Side-chain substitutions in a nanobody against a protein adenylyltransferase

The target was a protein adenylyltransferase from Methanocorpusculaceae: MSIRQTVLETLEHEYPYLQERFGLVQLRLFGSVSRGEDSEESDIDLLYIFKPEYETYQNLFALHEYLTELFGRKVDLVSEEWSGERFLSVVLQDAVTCSAGGMA

The starting nanobody, numbered sequentially and not by an antibody scheme, was: QVQLVESGGGLVQAGGSLRLSCAASGYTSSIGAYGWYRQAPGKERELVAGIERDTDETYYADSVKGRFTISRDNAKNTVYLQMNSLKPEDTAVYYCAAIAVGDILSFYWGQGTQVTVSS

Every structure and every effect on binding described here was computed, not measured.

The first variant carried G32F in the binder's CDR1, where Gly32 only grazed the target's Tyr57. Predicted binding with G32F worsened. The variant could not be placed reliably on the target, so no contacts explained the result, though a phenyl ring may have been too large for a site that held glycine. The starting design remained the parent sequence.

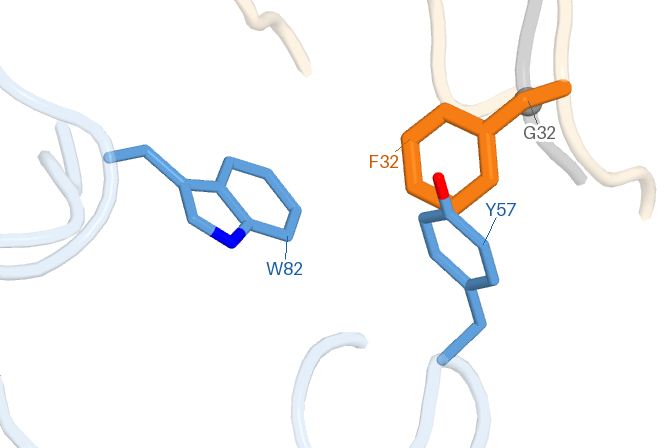
G32F is laid onto the parent's pose near target Tyr57 and Trp82, with the old side chain in gray, the new one in orange and target residues in blue. These views use one predicted model apiece and draw its polar contacts as dashes; the discussion ignores those that don't recur across predictions.

A97H replaced a CDR3 alanine that rested against the target's Phe61. Its computed effect was unfavorable for binding, and it was dropped. No dependable model of the complex emerged, but the larger, more polar histidine plausibly fitted poorly where a methyl group had met an aromatic ring.

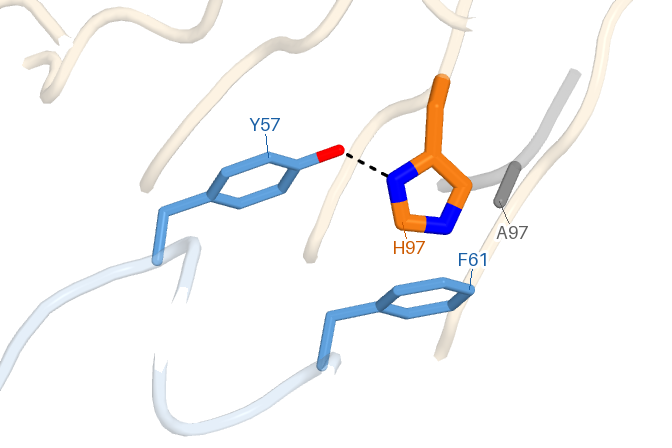
A97H is shown with target Tyr57 and Phe61.

Next door, A98M lengthened a CDR3 alanine that had only marginal contact with target Phe61. When it was introduced, the prediction was looser binding, so Ala98 stayed. The binding geometry was uncertain, leaving only the guess that methionine crowded the base of the loop.

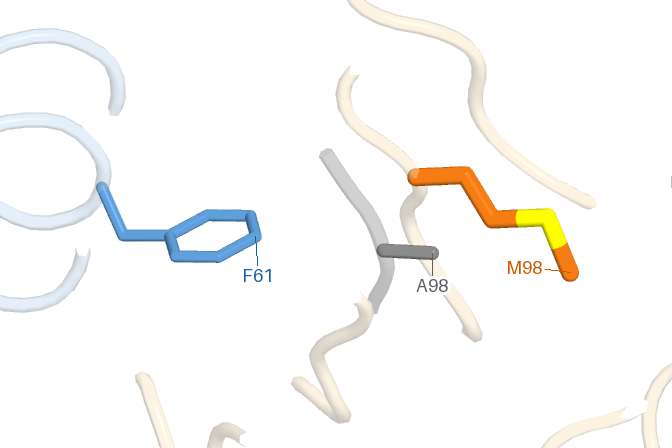
A98M is shown with target Phe61.

Y59F removed the hydroxyl from Tyr59 in CDR2, which both lay against target Gln58 and hydrogen-bonded to it. The computed verdict was a large gain, and this variant became the parent sequence. Phe59 lost the hydrogen bond but still touched Gln58 and now reached target Phe61. The binder's Leu47 also met Phe61, while its Phe107 lost contact with target Leu60 and Phe61. A purely nonpolar ring probably suited the surroundings of Phe61 better: a hydrogen bond does not always repay the cost of taking a hydroxyl out of water.

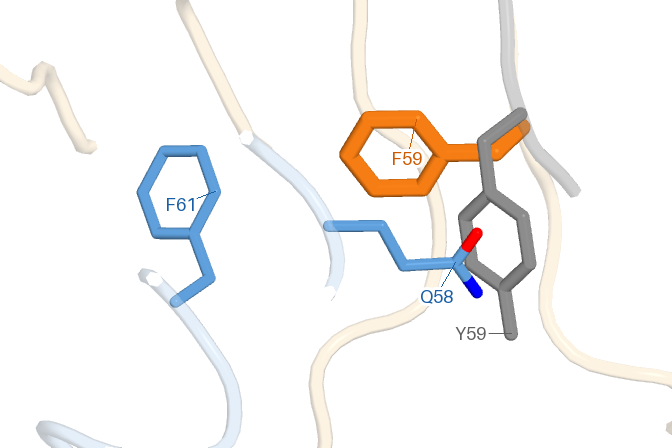
Y59F is shown with target Gln58 and Phe61.

F107S put serine in place of the CDR3 phenylalanine that leaned on target His64 and Leu77. Modelled binding with F107S worsened sharply, and Phe107 was retained. There was no trustworthy arrangement to inspect, but a small polar side chain presumably could not cover the surface that the ring had buried.

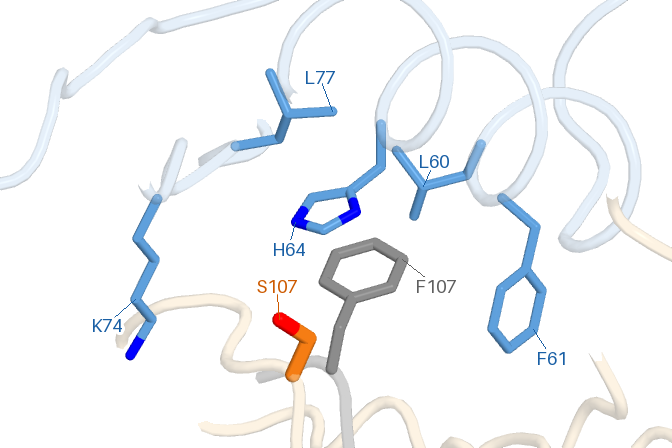
F107S is shown with target Leu60, Phe61, His64, Lys74 and Leu77.

A33V+Y34H altered neighbors in CDR1, where Ala33 sat against target Tyr57 and Tyr34 just brushed target Phe61. The predicted effect was strongly unfavorable, and the parent sequence stood. The complex could not be modelled with confidence. Valine may have crowded Tyr57, or the loop may have needed its tyrosine for support, but the two effects could not be separated.

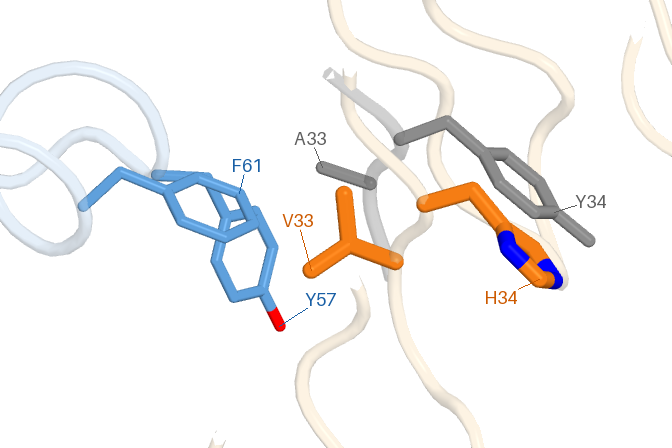
A33V+Y34H is shown with target Tyr57 and Phe61.

The next variant was Y34I+A98P+I104L+F107S. In the parent, Tyr34 and Ala98 scarcely reached target Phe61, Ile104 touched target Val78, and Phe107 met target His64 and Leu77. Introducing the set gave much looser predicted binding, and it was discarded. Its position on the target was unresolved. F107S had already caused a large loss alone in this parent, so little could be learned about its companions.

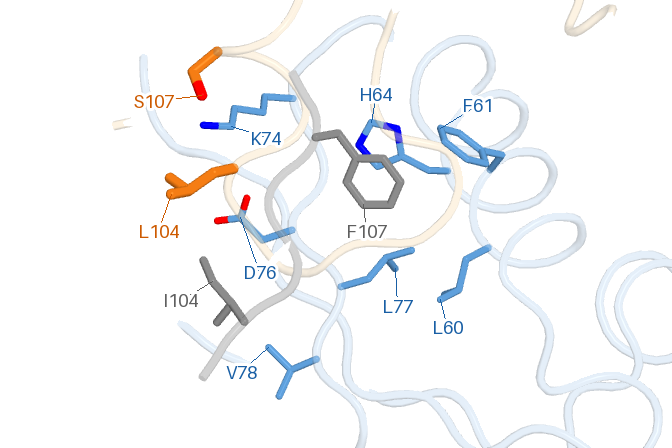
F107S and I104L are laid onto the parent's pose near target Leu60, Phe61, His64, Leu77 and Val78.

D103N+L105I changed two CDR3 residues. Asp103 made only glancing contact with target Val78, while Leu105 nestled against target Tyr48 and Leu60 and shared a backbone-to-backbone hydrogen bond with target Leu77. The calculation returned a gain, and both substitutions joined Y59F in the parent sequence.

Asn103 formed a backbone hydrogen bond with target Ser83 and lay against target Phe87. Ile105 preserved the leucine's interactions and added packing with target Leu77 and Trp82. Nearby, binder Ile99 and Phe107 picked up target Leu60, and binder Val101 picked up Trp82. Removing a charge beside nonpolar residues and reshaping the side chain at 105 may both have helped seat the loop, though neither substitution was tested alone.

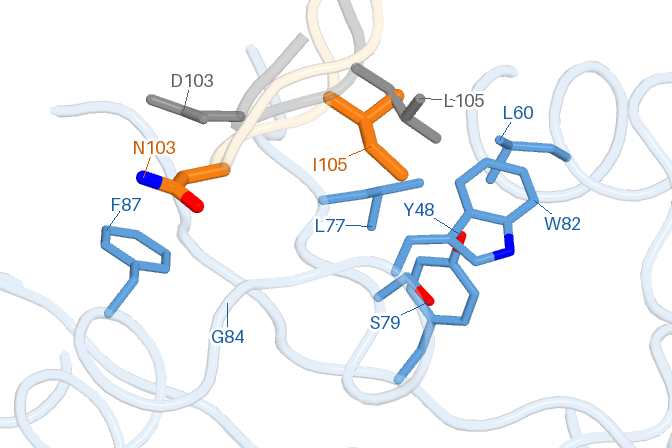
D103N+L105I is shown with target Tyr48, Leu60, Leu77, Trp82 and Phe87.

Y34D+I99A replaced Tyr34, at the fringe of target Phe61, and CDR3's Ile99, which spanned target Tyr57, Leu60 and Phe61. Predicted binding with this pair worsened greatly, and neither was kept. Asp34 had no stable partner on the target, and Ala99 reached only Phe61. Framework contacts shifted too, with binder Leu47 trading Phe61 for target Gln58 and binder Tyr37 no longer packing against target Glu65. The loss of isoleucine's broad hydrophobic contact was a likely cause, although the new charge at 34 could have contributed.

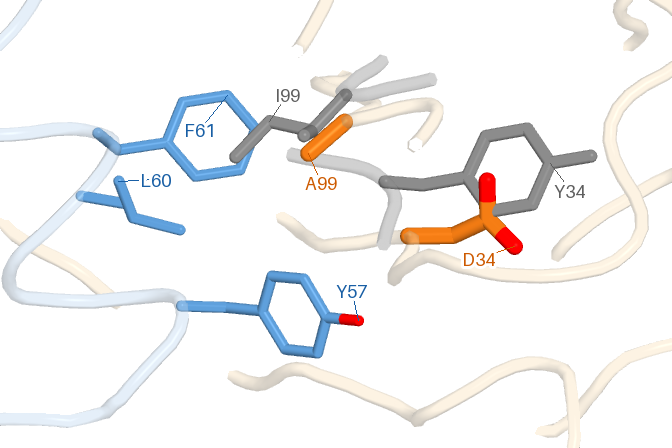
Y34D+I99A is shown with target Tyr57, Leu60 and Phe61.

N103Y exchanged the asparagine that touched target Phe87 and made the backbone hydrogen bond with target Ser83. The modelled effect was unfavorable for binding, so Asn103 stayed. Tyr103 still met Phe87, but the hydrogen bond was gone. The bulkier ring may have displaced the loop without finding anything new to hold.

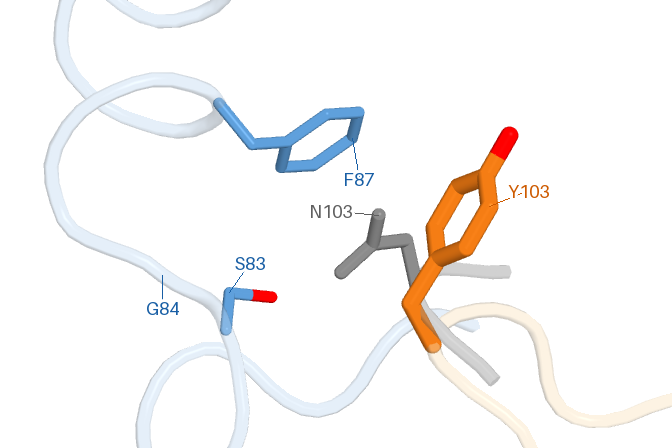
N103Y is shown with target Ser83, Gly84 and Phe87.

V101L+I104P acted on CDR3, where Val101 contacted target Tyr57 and Trp82 and Ile104 contacted target Asp76 and Val78. With the pair introduced, binding was predicted to loosen, and the parent sequence was unchanged. Leu101 retained only Tyr57, and Pro104 only Asp76. Binder Asn103 gained Val78 but lost its bond to target Ser83, and binder Ile105 lost Trp82. Since proline restricts the backbone, a change in loop shape was one possible cause.

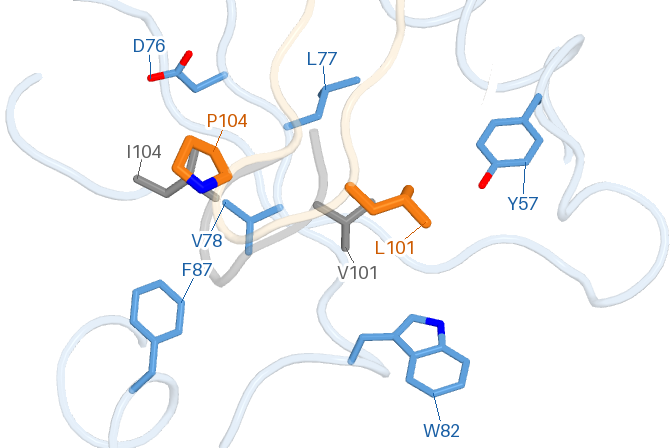
V101L+I104P is shown with target Tyr57, Asp76, Val78 and Trp82.

Y34F+I99G+N103D+F107M combined substitutions in CDR1 and CDR3. Tyr34 had skimmed target Phe61, and Ile99 had covered target Tyr57, Leu60 and Phe61. Asn103 had engaged target Ser83 and Phe87, while Phe107 had lain across target Leu60, Phe61, His64 and Leu77. The computed verdict was a large loss, and the variant was set aside. No convincing bound structure was found. Altering two broad hydrophobic contacts at once probably hurt, but no single substitution could be blamed.

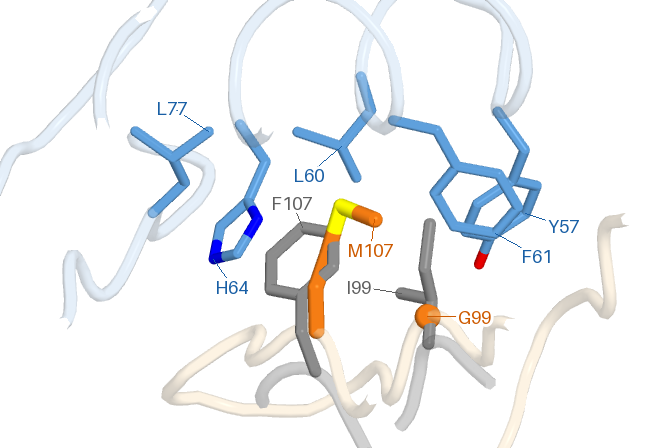
F107M and I99G are shown with target Tyr57, Leu60, Phe61, His64 and Leu77.

E52D+V101L+I104P+S106D placed an earlier pair in new company. Glu52 in CDR2 touched target Tyr57, and Ser106 in CDR3 had no lasting contact with the target. As before, Val101 met target Tyr57 and Trp82, and Ile104 met target Asp76 and Val78. Predicted binding with this combination improved, and all four substitutions entered the parent sequence.

Asp52 and Leu101 touched Tyr57, Pro104 touched Asp76, and Asp106 found no steady partner. Binder Asn103 again gained Val78 and lost its bond to target Ser83, while binder Ile105 lost packing with target Leu77 and Trp82. Because V101L+I104P had been unfavorable in the same parent, E52D, S106D or both made the difference. The contacts did not reveal how, and an effect on loop conformation or long-range electrostatics was only a possibility.

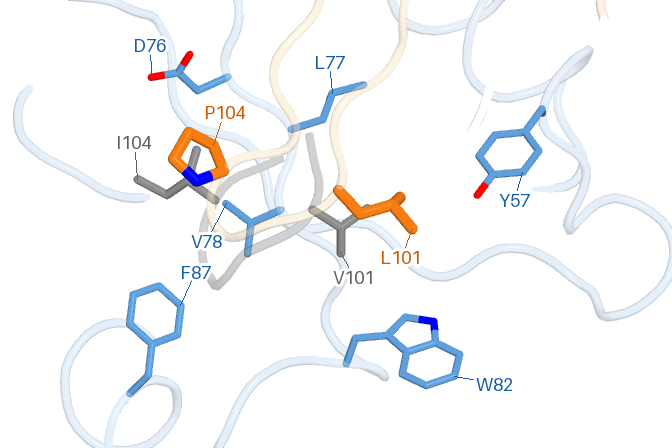
I104P and V101L are shown with target Tyr57, Asp76, Leu77, Val78, Trp82 and Phe87.

D52E+A97F+P104V+F107N came next. Asp52 had rested on target Tyr57 and Pro104 on target Asp76, Ala97 now only grazed target Phe61, and Phe107 covered target Leu60, Phe61, His64 and Leu77. The expected effect on binding was strongly unfavorable, and nothing was carried forward. Although the variant had no reliable placement, it echoed two earlier single substitutions that had fared poorly, with added bulk at 97 and a small polar residue at 107.

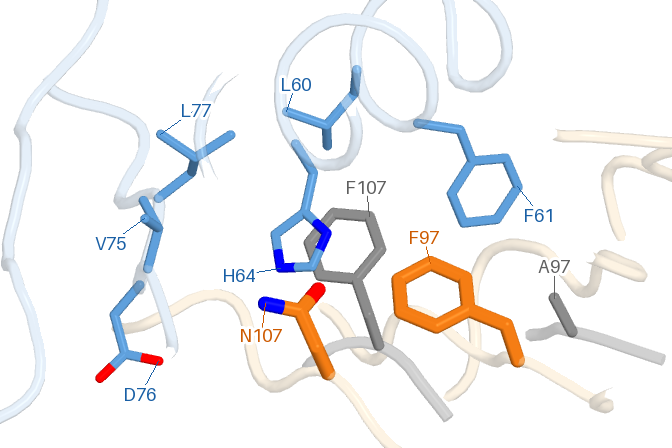
F107N and A97F are shown with target Leu60, Phe61, His64 and Leu77.

N103L+P104V+I105L+F107L rewrote much of CDR3. Asn103 had touched target Val78 and Phe87, and Pro104 target Asp76. Ile105 had met target Tyr48 and Leu60 while bonding to the backbone of target Leu77, and Phe107 had spanned target Leu60, Phe61, His64 and Leu77. Introducing these substitutions led to far looser predicted binding, so the parent sequence was kept.

Leu103 lay against target Ser83 and Phe87, Val104 met Val78, and Leu105 preserved the isoleucine's contacts. Leu107 reached only Phe61 and His64, and the salt bridge between binder Arg45 and target Glu65 disappeared. Both losses may have contributed, suggesting that hydrophobic side chains also needed suitable size and shape.

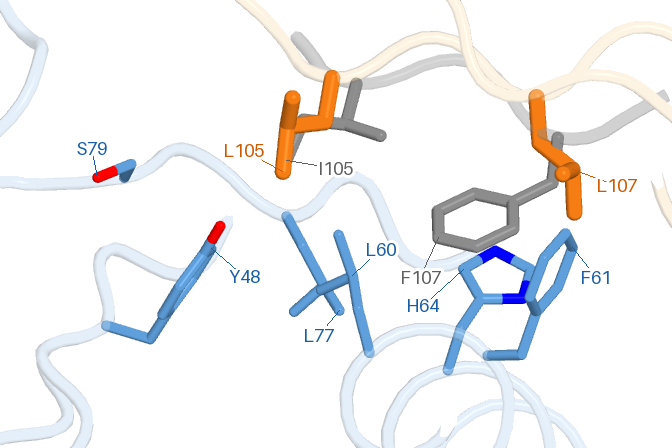
I105L and F107L are shown with target Tyr48, Leu60, Phe61, His64 and Leu77.

Y34S+D52T replaced Tyr34, which hardly touched target Phe61, and Asp52, which sat against target Tyr57. The modelled verdict was a large loss, and the pair was rejected. Ser34 made no persistent target contact, while Thr52 still met Tyr57. Binder Leu47 and Phe59 both lost Phe61, although Leu47 gained target Gln58 and binder Trp109 reached Phe61. Tyr34 may have supported this region indirectly, or the negative charge at 52 may have mattered.

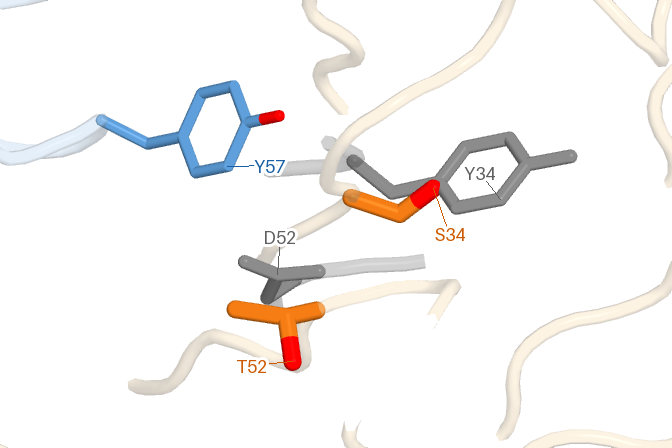
Y34S+D52T is shown with target Tyr57.

The best design overall carried E52D+Y59F+V101L+D103N+I104P+L105I+S106D. It was predicted to bind far better than the starting nanobody, and its interface was modelled with confidence.

Its sequence was: QVQLVESGGGLVQAGGSLRLSCAASGYTSSIGAYGWYRQAPGKERELVAGIDRDTDETFYADSVKGRFTISRDNAKNTVYLQMNSLKPEDTAVYYCAAIALGNPIDFYWGQGTQVTVSS

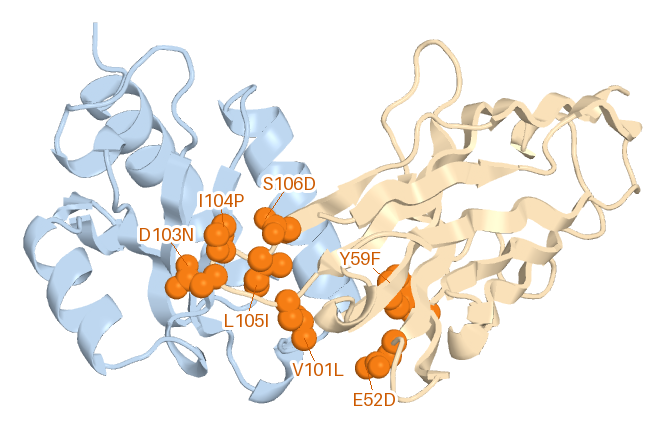
The whole final complex is shown with the target in pale blue, the binder in pale orange and the side chains that differ from the start as orange spheres.

Taken together, the predictions favored a binder that covered the target's helical face at Tyr57, Leu60, Phe61 and His64 with well-fitted nonpolar side chains. The clearest preferences were for phenylalanine over tyrosine at binder position 59 and for phenylalanine at 107, where every variant with a replacement fared far worse. Binder Ile99 also appeared important, though it was never changed alone. From the framework, Tyr37 and Leu47 helped enclose target Phe61, and Arg45 supplied a positive charge opposite target Glu65.

Toward the target's strands, the favored CDR3 paired a branched hydrophobic Ile105, backbone-bonded to target Leu77, with a compact, neutral Asn103 beside target Val78 and Phe87. Binder Leu101 and Pro104 were favored only when accompanied by aspartates at 52 and 106. The predictions argued against bulky residues at binder positions 32, 97 and 98, tyrosine at 103, and smaller side chains at 107 and probably 99. They also suggested leaving binder Tyr34 in place, since every variant that changed it did far worse, although always alongside other substitutions.